# Reading a minibinder interface on a response regulator receiver domain

The binder covers a target surface made of an exposed strand, the helices on either side and nearby loops, with both hydrophobic and polar side chains. The target is a response regulator receiver domain-containing protein from Zeaxanthinibacter, possibly just one domain of it.

Target sequence: MVRQPLFIGLTDDDPDDREIFEDALAQIRPQSELITFKHGGELLDYLEEPPEVLPDILFLDLNMPAISGKQCLEDIRSRQEFDKMIIAIYSTSTAQDHISETFKLGANLYINKPNSFHQLIEILKKILVTDWQQHAEQVNRQNFVFKV

Starting binder: MSKKIEIILEDLGKTIEIEYSPSIEEGEILPTVSLIIKGENFMMLFVIDIDSDSDDLDDNIDEVLEAVRAKLNEIEELKDVDIEEIKEKLLAQ

The predicted pose of the binder on its target:
């Protein structure tokens, strides 16, 4: 049973990746809300004028021009009001240094961007379709766990 | 039929979960392997397509193991994980 609509953020400078993500999300969780940001500046501007409701999970691309995903992650995690927002790094990079550094900076998940719509559907099912809200409410940043 | 196994790395406080998913979508064979690495405060998720004309794990086992090995090698703590144990568990039953 889907517990309630999720509010999902995606920051990615590739319009094809944003469109594919939106399509996949609509297929697996049609009642969810999605807000997209074309670059880190848009994301940070949105958070600076604090929204009434934060995304439950923010998918954050690392490789963006001007303000990188790492810079965004670092800024967000320096501010306690965002501590409960789950941050999933969503990147084509598989470099071990990038993975390790993002967890040190406070990322909760590291997701390698899929090469196909089928892969994306499977990723999102594993992350977003189980009893997401029950886990998110019971888990802080330090011990985030999904049931599979 | 999917096959899921789990490797518990007690010394590292980590669990590796591997699932082979045979899949047919609109007549296309699209098997995948997913790799979930769980630790105390993190989770990593990879999903990898298996390029094959067969949905049978036995036919695809070498490609599956190669894909899993490649991802584990990107993580220093996991490069020495026993791929033969993974093979035995995946092919069991």

All structures and binding effects here are computed predictions, not laboratory measurements. The binder has 93 residues, and every residue named below with a higher number belongs to the target. Each mutant is made from, and compared with, the best design so far.

## 1. Positions 45 and 76

What happens with valine in place of Leu45 and isoleucine in place of Glu76? Binder Leu45 pairs its backbone with target Tyr110 and rests against Ile123 and Ile127. Glu76 hydrogen-bonds through its backbone to Gln96.

Result: Predicted stability is essentially unchanged, and the starting design stays. Val45 keeps leucine's contacts, suggesting that a smaller aliphatic side chain suffices. Ile76 only grazes Gln96, while Met43 gains a backbone bond to Asn108.

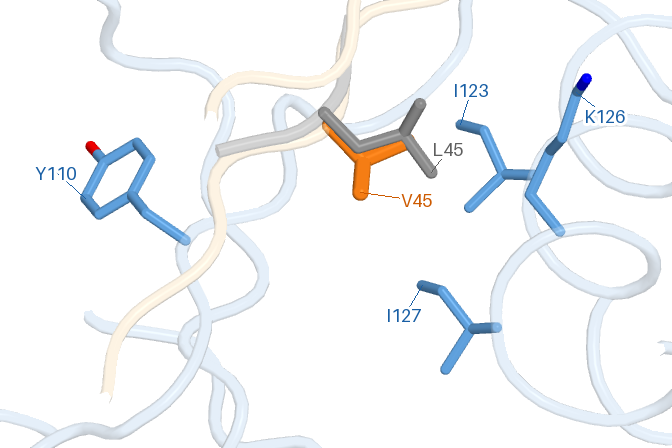
Valine in place of Leu45 near Tyr110, Ile123 and Ile127, with the old side chain gray, the new one orange and target residues blue. Throughout, dashed lines are the polar contacts of just the one model drawn; some don't hold up in repeat predictions, and the text doesn't count them.

## 2. Positions 19 and 49

What about methionine in place of Glu19 and proline in place of Asp49? Glu19 forms a salt bridge with Lys126, and Asp49 hydrogen-bonds to Ser116 and Gln119.

Result: The pair is predicted to destabilize the complex, and the binder cannot be placed reliably. Both mutations remove polar groups that had partners, and proline may also distort the strand.

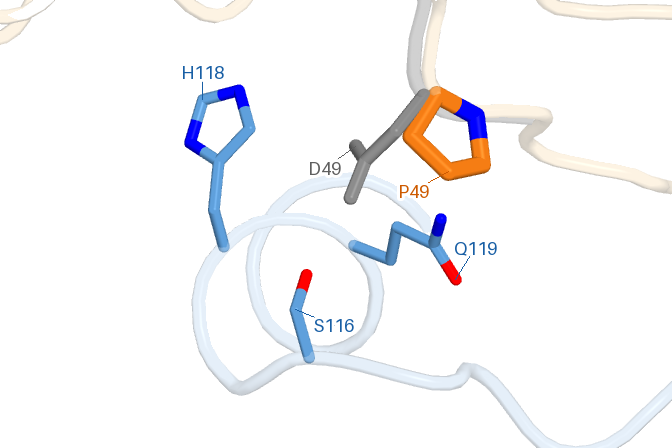
Proline in place of Asp49, overlaid on the earlier pose beside Ser116, His118 and Gln119.

## 3. Positions 42 and 43

How does the binder fare with glutamine in place of Phe42 and isoleucine in place of Met43? Phe42 lies against Phe103. Met43 touches Leu109 and Phe146 and pairs its backbone with Tyr110.

Result: The prediction hardly moves, so neither mutation is kept. Gln42 still meets Phe103. Ile43 loses Leu109 but adds a backbone bond to Asn108. Elsewhere, Ser34 gains a hydrogen bond to Lys126 and Asn41 loses one to Asn143, so the changes may cancel.

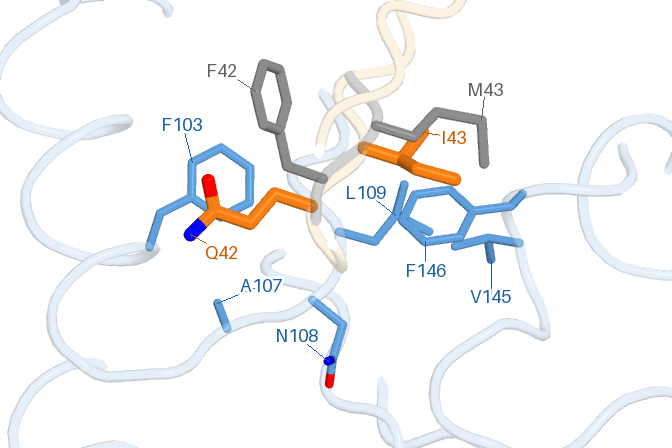
Isoleucine in place of Met43 and glutamine in place of Phe42, with Phe103, Leu109 and Phe146.

## 4. Positions 19, 45, 74 and 76

What follows from tryptophan in place of Glu19, histidine in place of Leu45, glutamine in place of Glu74 and leucine in place of Glu76? The old residues contact Lys126, the Ile123/Ile127 patch, Thr94 and Gln96, respectively.

Result: This mutant is predicted to destabilize the complex, with its position uncertain. Losing the salt bridge and setting a polar ring against two isoleucines are both plausible causes.

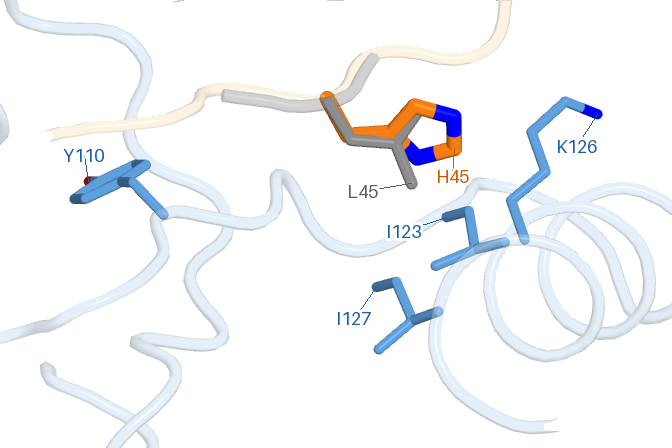
Histidine in place of Leu45, with Tyr110, Ile123 and Ile127.

## 5. Positions 41, 45, 74 and 76

What of arginine in place of Asn41, phenylalanine in place of Leu45, glutamine in place of Glu74 and tryptophan in place of Glu76? Asn41 hydrogen-bonds to the backbone of Gln142 and Asn143. The others meet the isoleucine patch, Thr94 and Gln96.

Result: The combination is expected to destabilize the complex, and no dependable pose emerges. Phenylalanine may be too bulky for position 45, though any of the four could contribute.

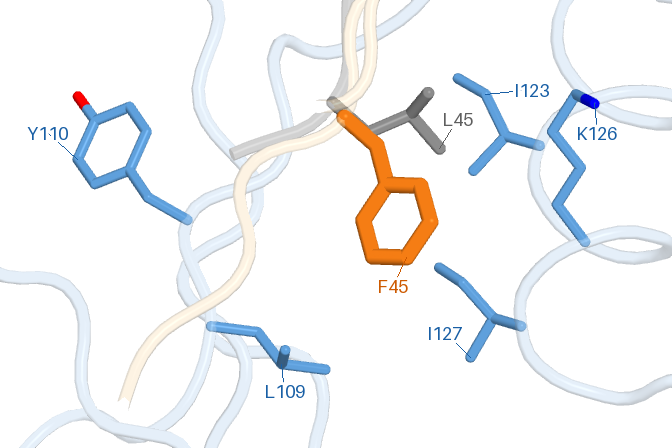
Phenylalanine in place of Leu45, with Tyr110, Ile123 and Ile127.

## 6. Positions 42, 44, 74 and 76

What happens with glycine in place of Phe42, isoleucine in place of Met44, asparagine in place of Glu74 and histidine in place of Glu76? Phe42 touches Phe103, and Met44 touches Ile99 and Phe103. The glutamates hydrogen-bond to Thr94 and Gln96.

Result: Together these are predicted to stabilize the complex, and all four enter the best design so far. Ile44 keeps both hydrophobic partners, and Phe46 gains Thr94. Gly42 and Asn74 make only light contact, His76 makes nothing steady, and Asn41 loses its bond to Asn143. Strand-favoring isoleucine may help, but the contacts do not clearly explain the gain.

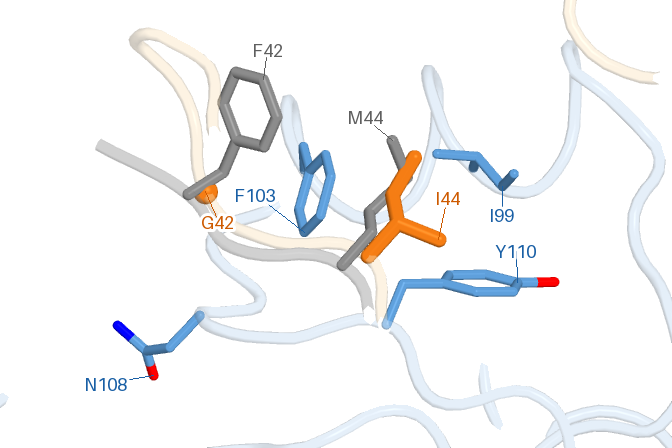
Isoleucine in place of Met44 and glycine in place of Phe42, with Ile99, Phe103 and Asn108.

## 7. Positions 19 and 75

What about isoleucine in place of Glu19 and valine in place of Ile75? Glu19 pairs with Lys126, while Ile75 only brushes Gln96.

Result: The mutations are predicted to destabilize the complex greatly, leaving the pose unresolved. The missing charge is a likely factor, and the shorter valine may add to the loss.

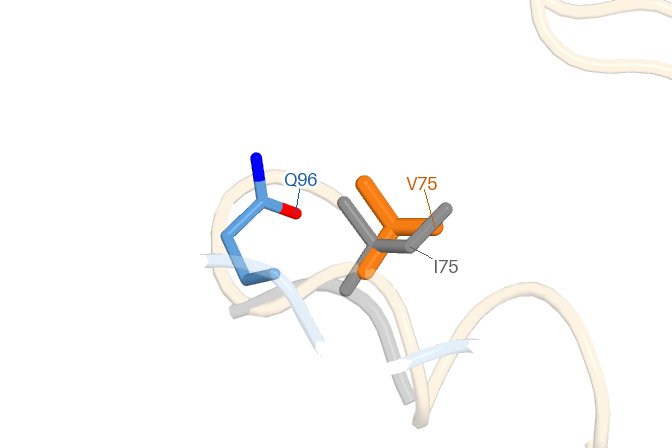
Valine in place of Ile75, overlaid on the earlier pose near Gln96.

## 8. Positions 44 and 46

How does the strand respond to tryptophan in place of Ile44 and asparagine in place of Phe46? Ile44 sits against Ile99 and Phe103, and Phe46 against Thr94 and Asn112.

Result: This pair is predicted to destabilize the complex severely, with no trustworthy placement. Tryptophan may crowd its site, while asparagine gives up the ring's broad surface.

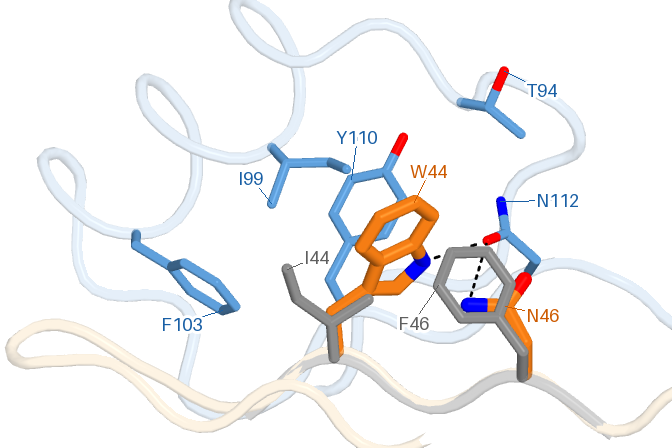
Tryptophan in place of Ile44 and asparagine in place of Phe46, with Thr94, Ile99, Phe103 and Asn112.

## 9. Positions 30, 32, 44 and 75

What comes of glutamate in place of both Leu30 and Thr32, lysine in place of Ile44 and arginine in place of Ile75? Leu30 lies against His118 and bonds to it through the backbone. Ile44 meets Ile99 and Phe103. Thr32 skims His118 and Glu122, and Ile75 skims Gln96.

Result: The added charges are expected to destabilize the complex, and the pose is doubtful. Lysine probably suits the hydrophobic site poorly, and Glu32 may repel Glu122.

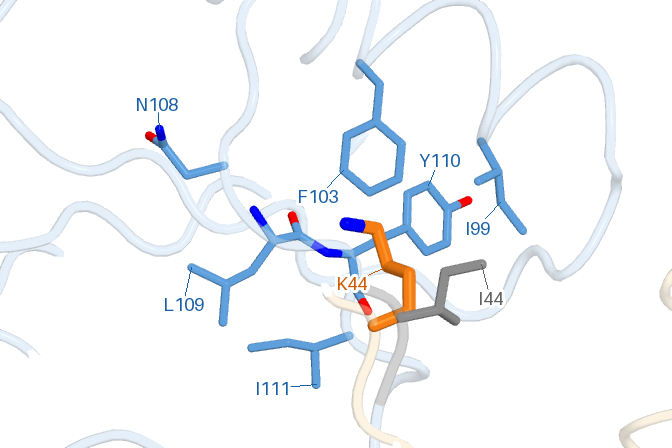
Lysine in place of Ile44, overlaid on the earlier pose with Ile99, Phe103 and Tyr110.

## 10. Positions 28 and 44

What about phenylalanine in place of both Glu28 and Ile44? Glu28, in a loop, has no steady target partner. Ile44 contacts Ile99 and Phe103.

Result: These mutations are predicted to destabilize the complex sharply, without a reliable pose. As with tryptophan, a ring at 44 may not fit, although Phe28 could share the blame.

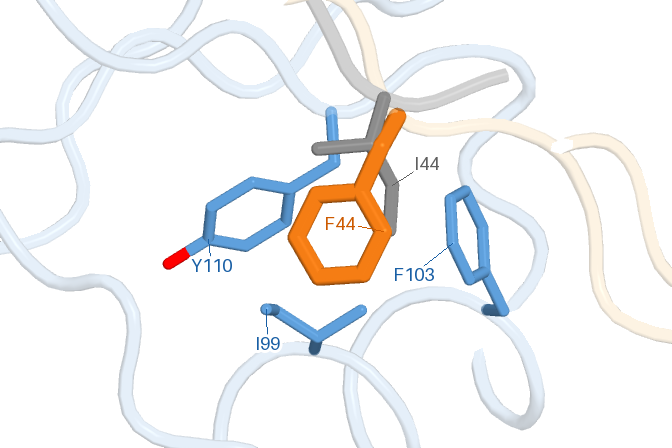
Phenylalanine in place of Ile44, with Ile99, Phe103 and Tyr110.

## 11. Positions 34 and 48

What happens with asparagine in place of both Ser34 and Ile48? Ser34 hydrogen-bonds to Lys126, and Ile48 lightly touches Gln119.

Result: The pair is predicted to destabilize the complex greatly, and the binding arrangement is unclear. Both positions lie in strands, which asparagine tends to disfavor, so the binder's own sheet may suffer.

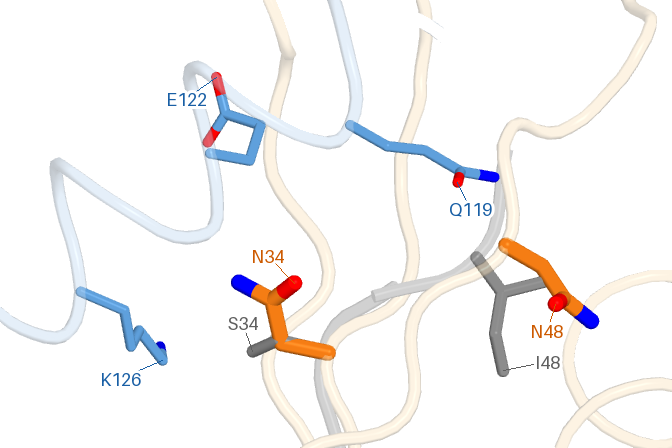
Asparagine in place of Ser34 and Ile48, overlaid on the earlier pose with Gln119, Glu122 and Lys126.

## 12. Positions 23 and 29

What of glutamate in place of Ser23 and valine in place of Ile29? Both are loop residues: Ser23 grazes His118, and Ile29 has no steady target contact.

Result: This mutant is expected to destabilize the complex severely, with no convincing pose. Such sparse contacts do not explain the loss.

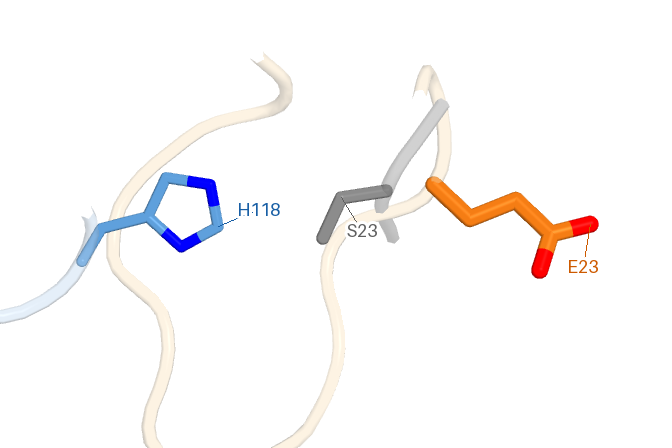
Glutamate in place of Ser23, overlaid on the earlier pose near His118.

## 13. Positions 38 and 41

What follows from isoleucine in place of Lys38 and arginine in place of Asn41? Lys38 has no steady target partner, and Asn41 now lies against Phe103.

Result: The two are predicted to stabilize the complex, and both are carried forward. Ile38 makes no steady contact, while Arg41 brushes Ser100, Phe103, Lys104 and Ala107. These light contacts explain little, though isoleucine may steady its strand. Arg41 also appeared in mutant 5, so its company may matter.

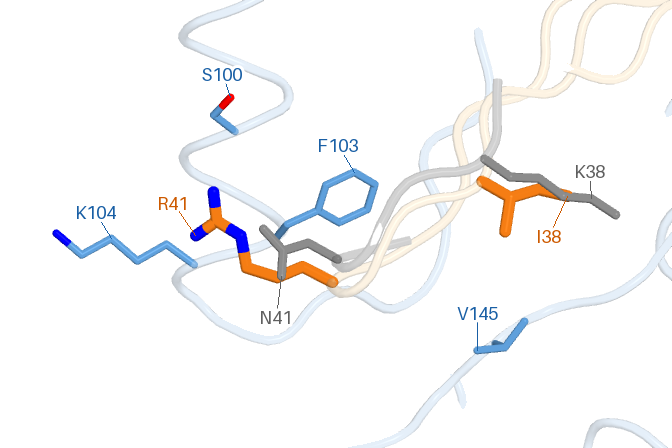
Arginine in place of Asn41 and isoleucine in place of Lys38, with Ser100, Phe103 and Lys104.

## 14. Positions 45 and 46

How does the binder fare with glutamate in place of Leu45 and leucine in place of Phe46? Leu45 pairs its backbone with Tyr110 and Asn112 and touches Ile123 and Ile127. Phe46 covers Thr94 and Asn112.

Result: The mutations are predicted to destabilize the complex, and the binder shifts. Glu45 keeps the pairing and adds a bond to the Asn112 backbone, but loses Ile127. Leu46 trades Asn112 for Ile99. Glu17 takes over the Lys126 salt bridge from Glu19, and Leu30 leaves His118. New contacts with Phe146 and His135 apparently cannot offset these losses and a charge on the hydrophobic patch.

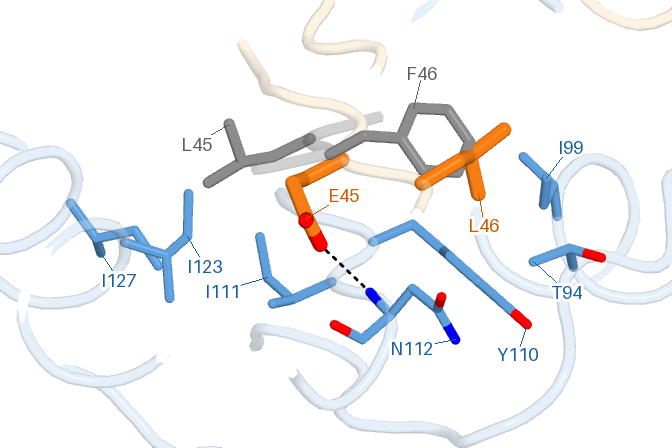
Glutamate in place of Leu45 and leucine in place of Phe46, with Thr94, Asn112, Ile123 and Ile127.

## 15. Positions 19, 40, 46 and 47

What about alanine in place of both Glu19 and Glu40, methionine in place of Phe46 and isoleucine in place of Val47? Glu19 pairs with Lys126, Glu40 grazes Phe144, Phe46 covers Thr94 and Asn112, and Val47 meets Gln119 and Ile123.

Result: The set is predicted to destabilize the complex greatly, leaving its geometry uncertain. Loss of the salt bridge or the ring would fit earlier mutants, but neither is isolated.

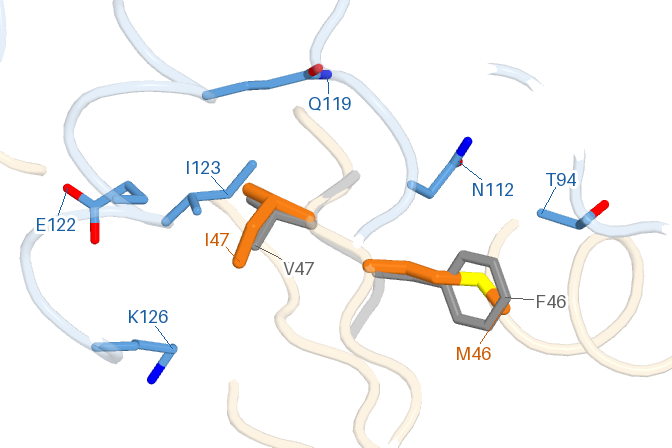
Isoleucine in place of Val47 and methionine in place of Phe46, with Thr94, Asn112, Gln119 and Ile123.

## 16. Positions 39 and 75

What happens with glutamine in place of Gly39 and phenylalanine in place of Ile75? Both sit in loops: Gly39 has no steady target contact, and Ile75 only brushes Gln96.

Result: The pair is predicted to stabilize the complex greatly, and both mutations are kept. Phe75 settles against Gln96 and Ile99, while Gln39 grazes Phe103. Ile44 gains Tyr110, and Glu77 hydrogen-bonds to Gln96. The ring probably extends the hydrophobic interface, though Gln39 may contribute.

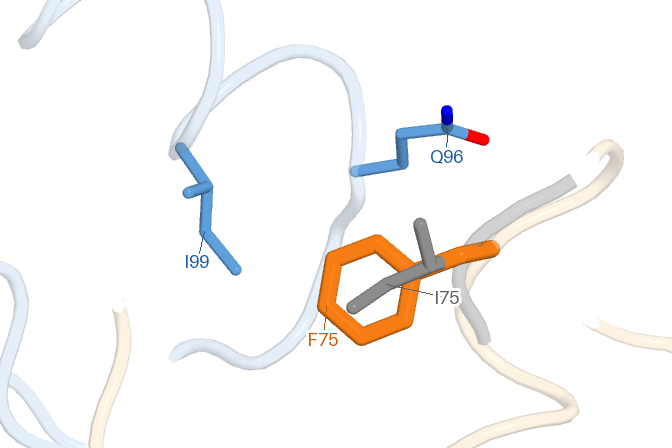
Phenylalanine in place of Ile75, with Gln96 and Ile99.

## What this target wants from a binder

Mutant 16, which also carries the mutations from 6 and 13, is the best overall. It is predicted to form a far more stable complex than the start, with a confidently modelled interface.

Final binder: MSKKIEIILEDLGKTIEIEYSPSIEEGEILPTVSLIIIQERGMILFVIDIDSDSDDLDDNIDEVLEAVRAKLNNFHELKDVDIEEIKEKLLAQ

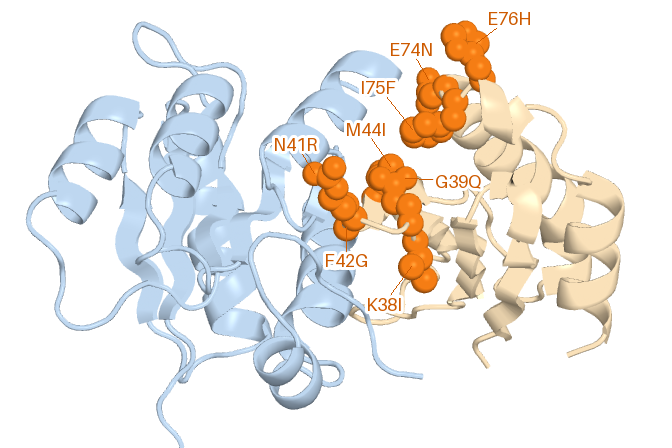
The final complex, with the target pale blue, the binder pale orange and side chains that differ from the start as orange spheres.

The predictions favor a binder strand whose residues 43 and 45 pair their backbones with target Asn108, Tyr110 and Asn112, with hydrophobic side chains on both faces. On one face, leucine or valine at 45 meets Ile123 and Ile127, Val47 meets Ile123, and methionine or isoleucine at 43 meets Phe146. On the other, Ile44 fits against Ile99 and Phe103, Phe46 covers Thr94 and Asn112, and Phe75 reaches Gln96 and Ile99.

Around this core, they favor keeping Glu19 opposite Lys126, Asp49 beside Ser116 and Gln119, and Leu30 against His118. Positions 42 and 76 appear more tolerant.

Most mutations were tested in groups, so individual effects remain inferences. Still, the predictions argue against rings or charges at 44 and 45, giving up the ring at 46 or the charge at 19, and putting proline or asparagine at the strand positions tried.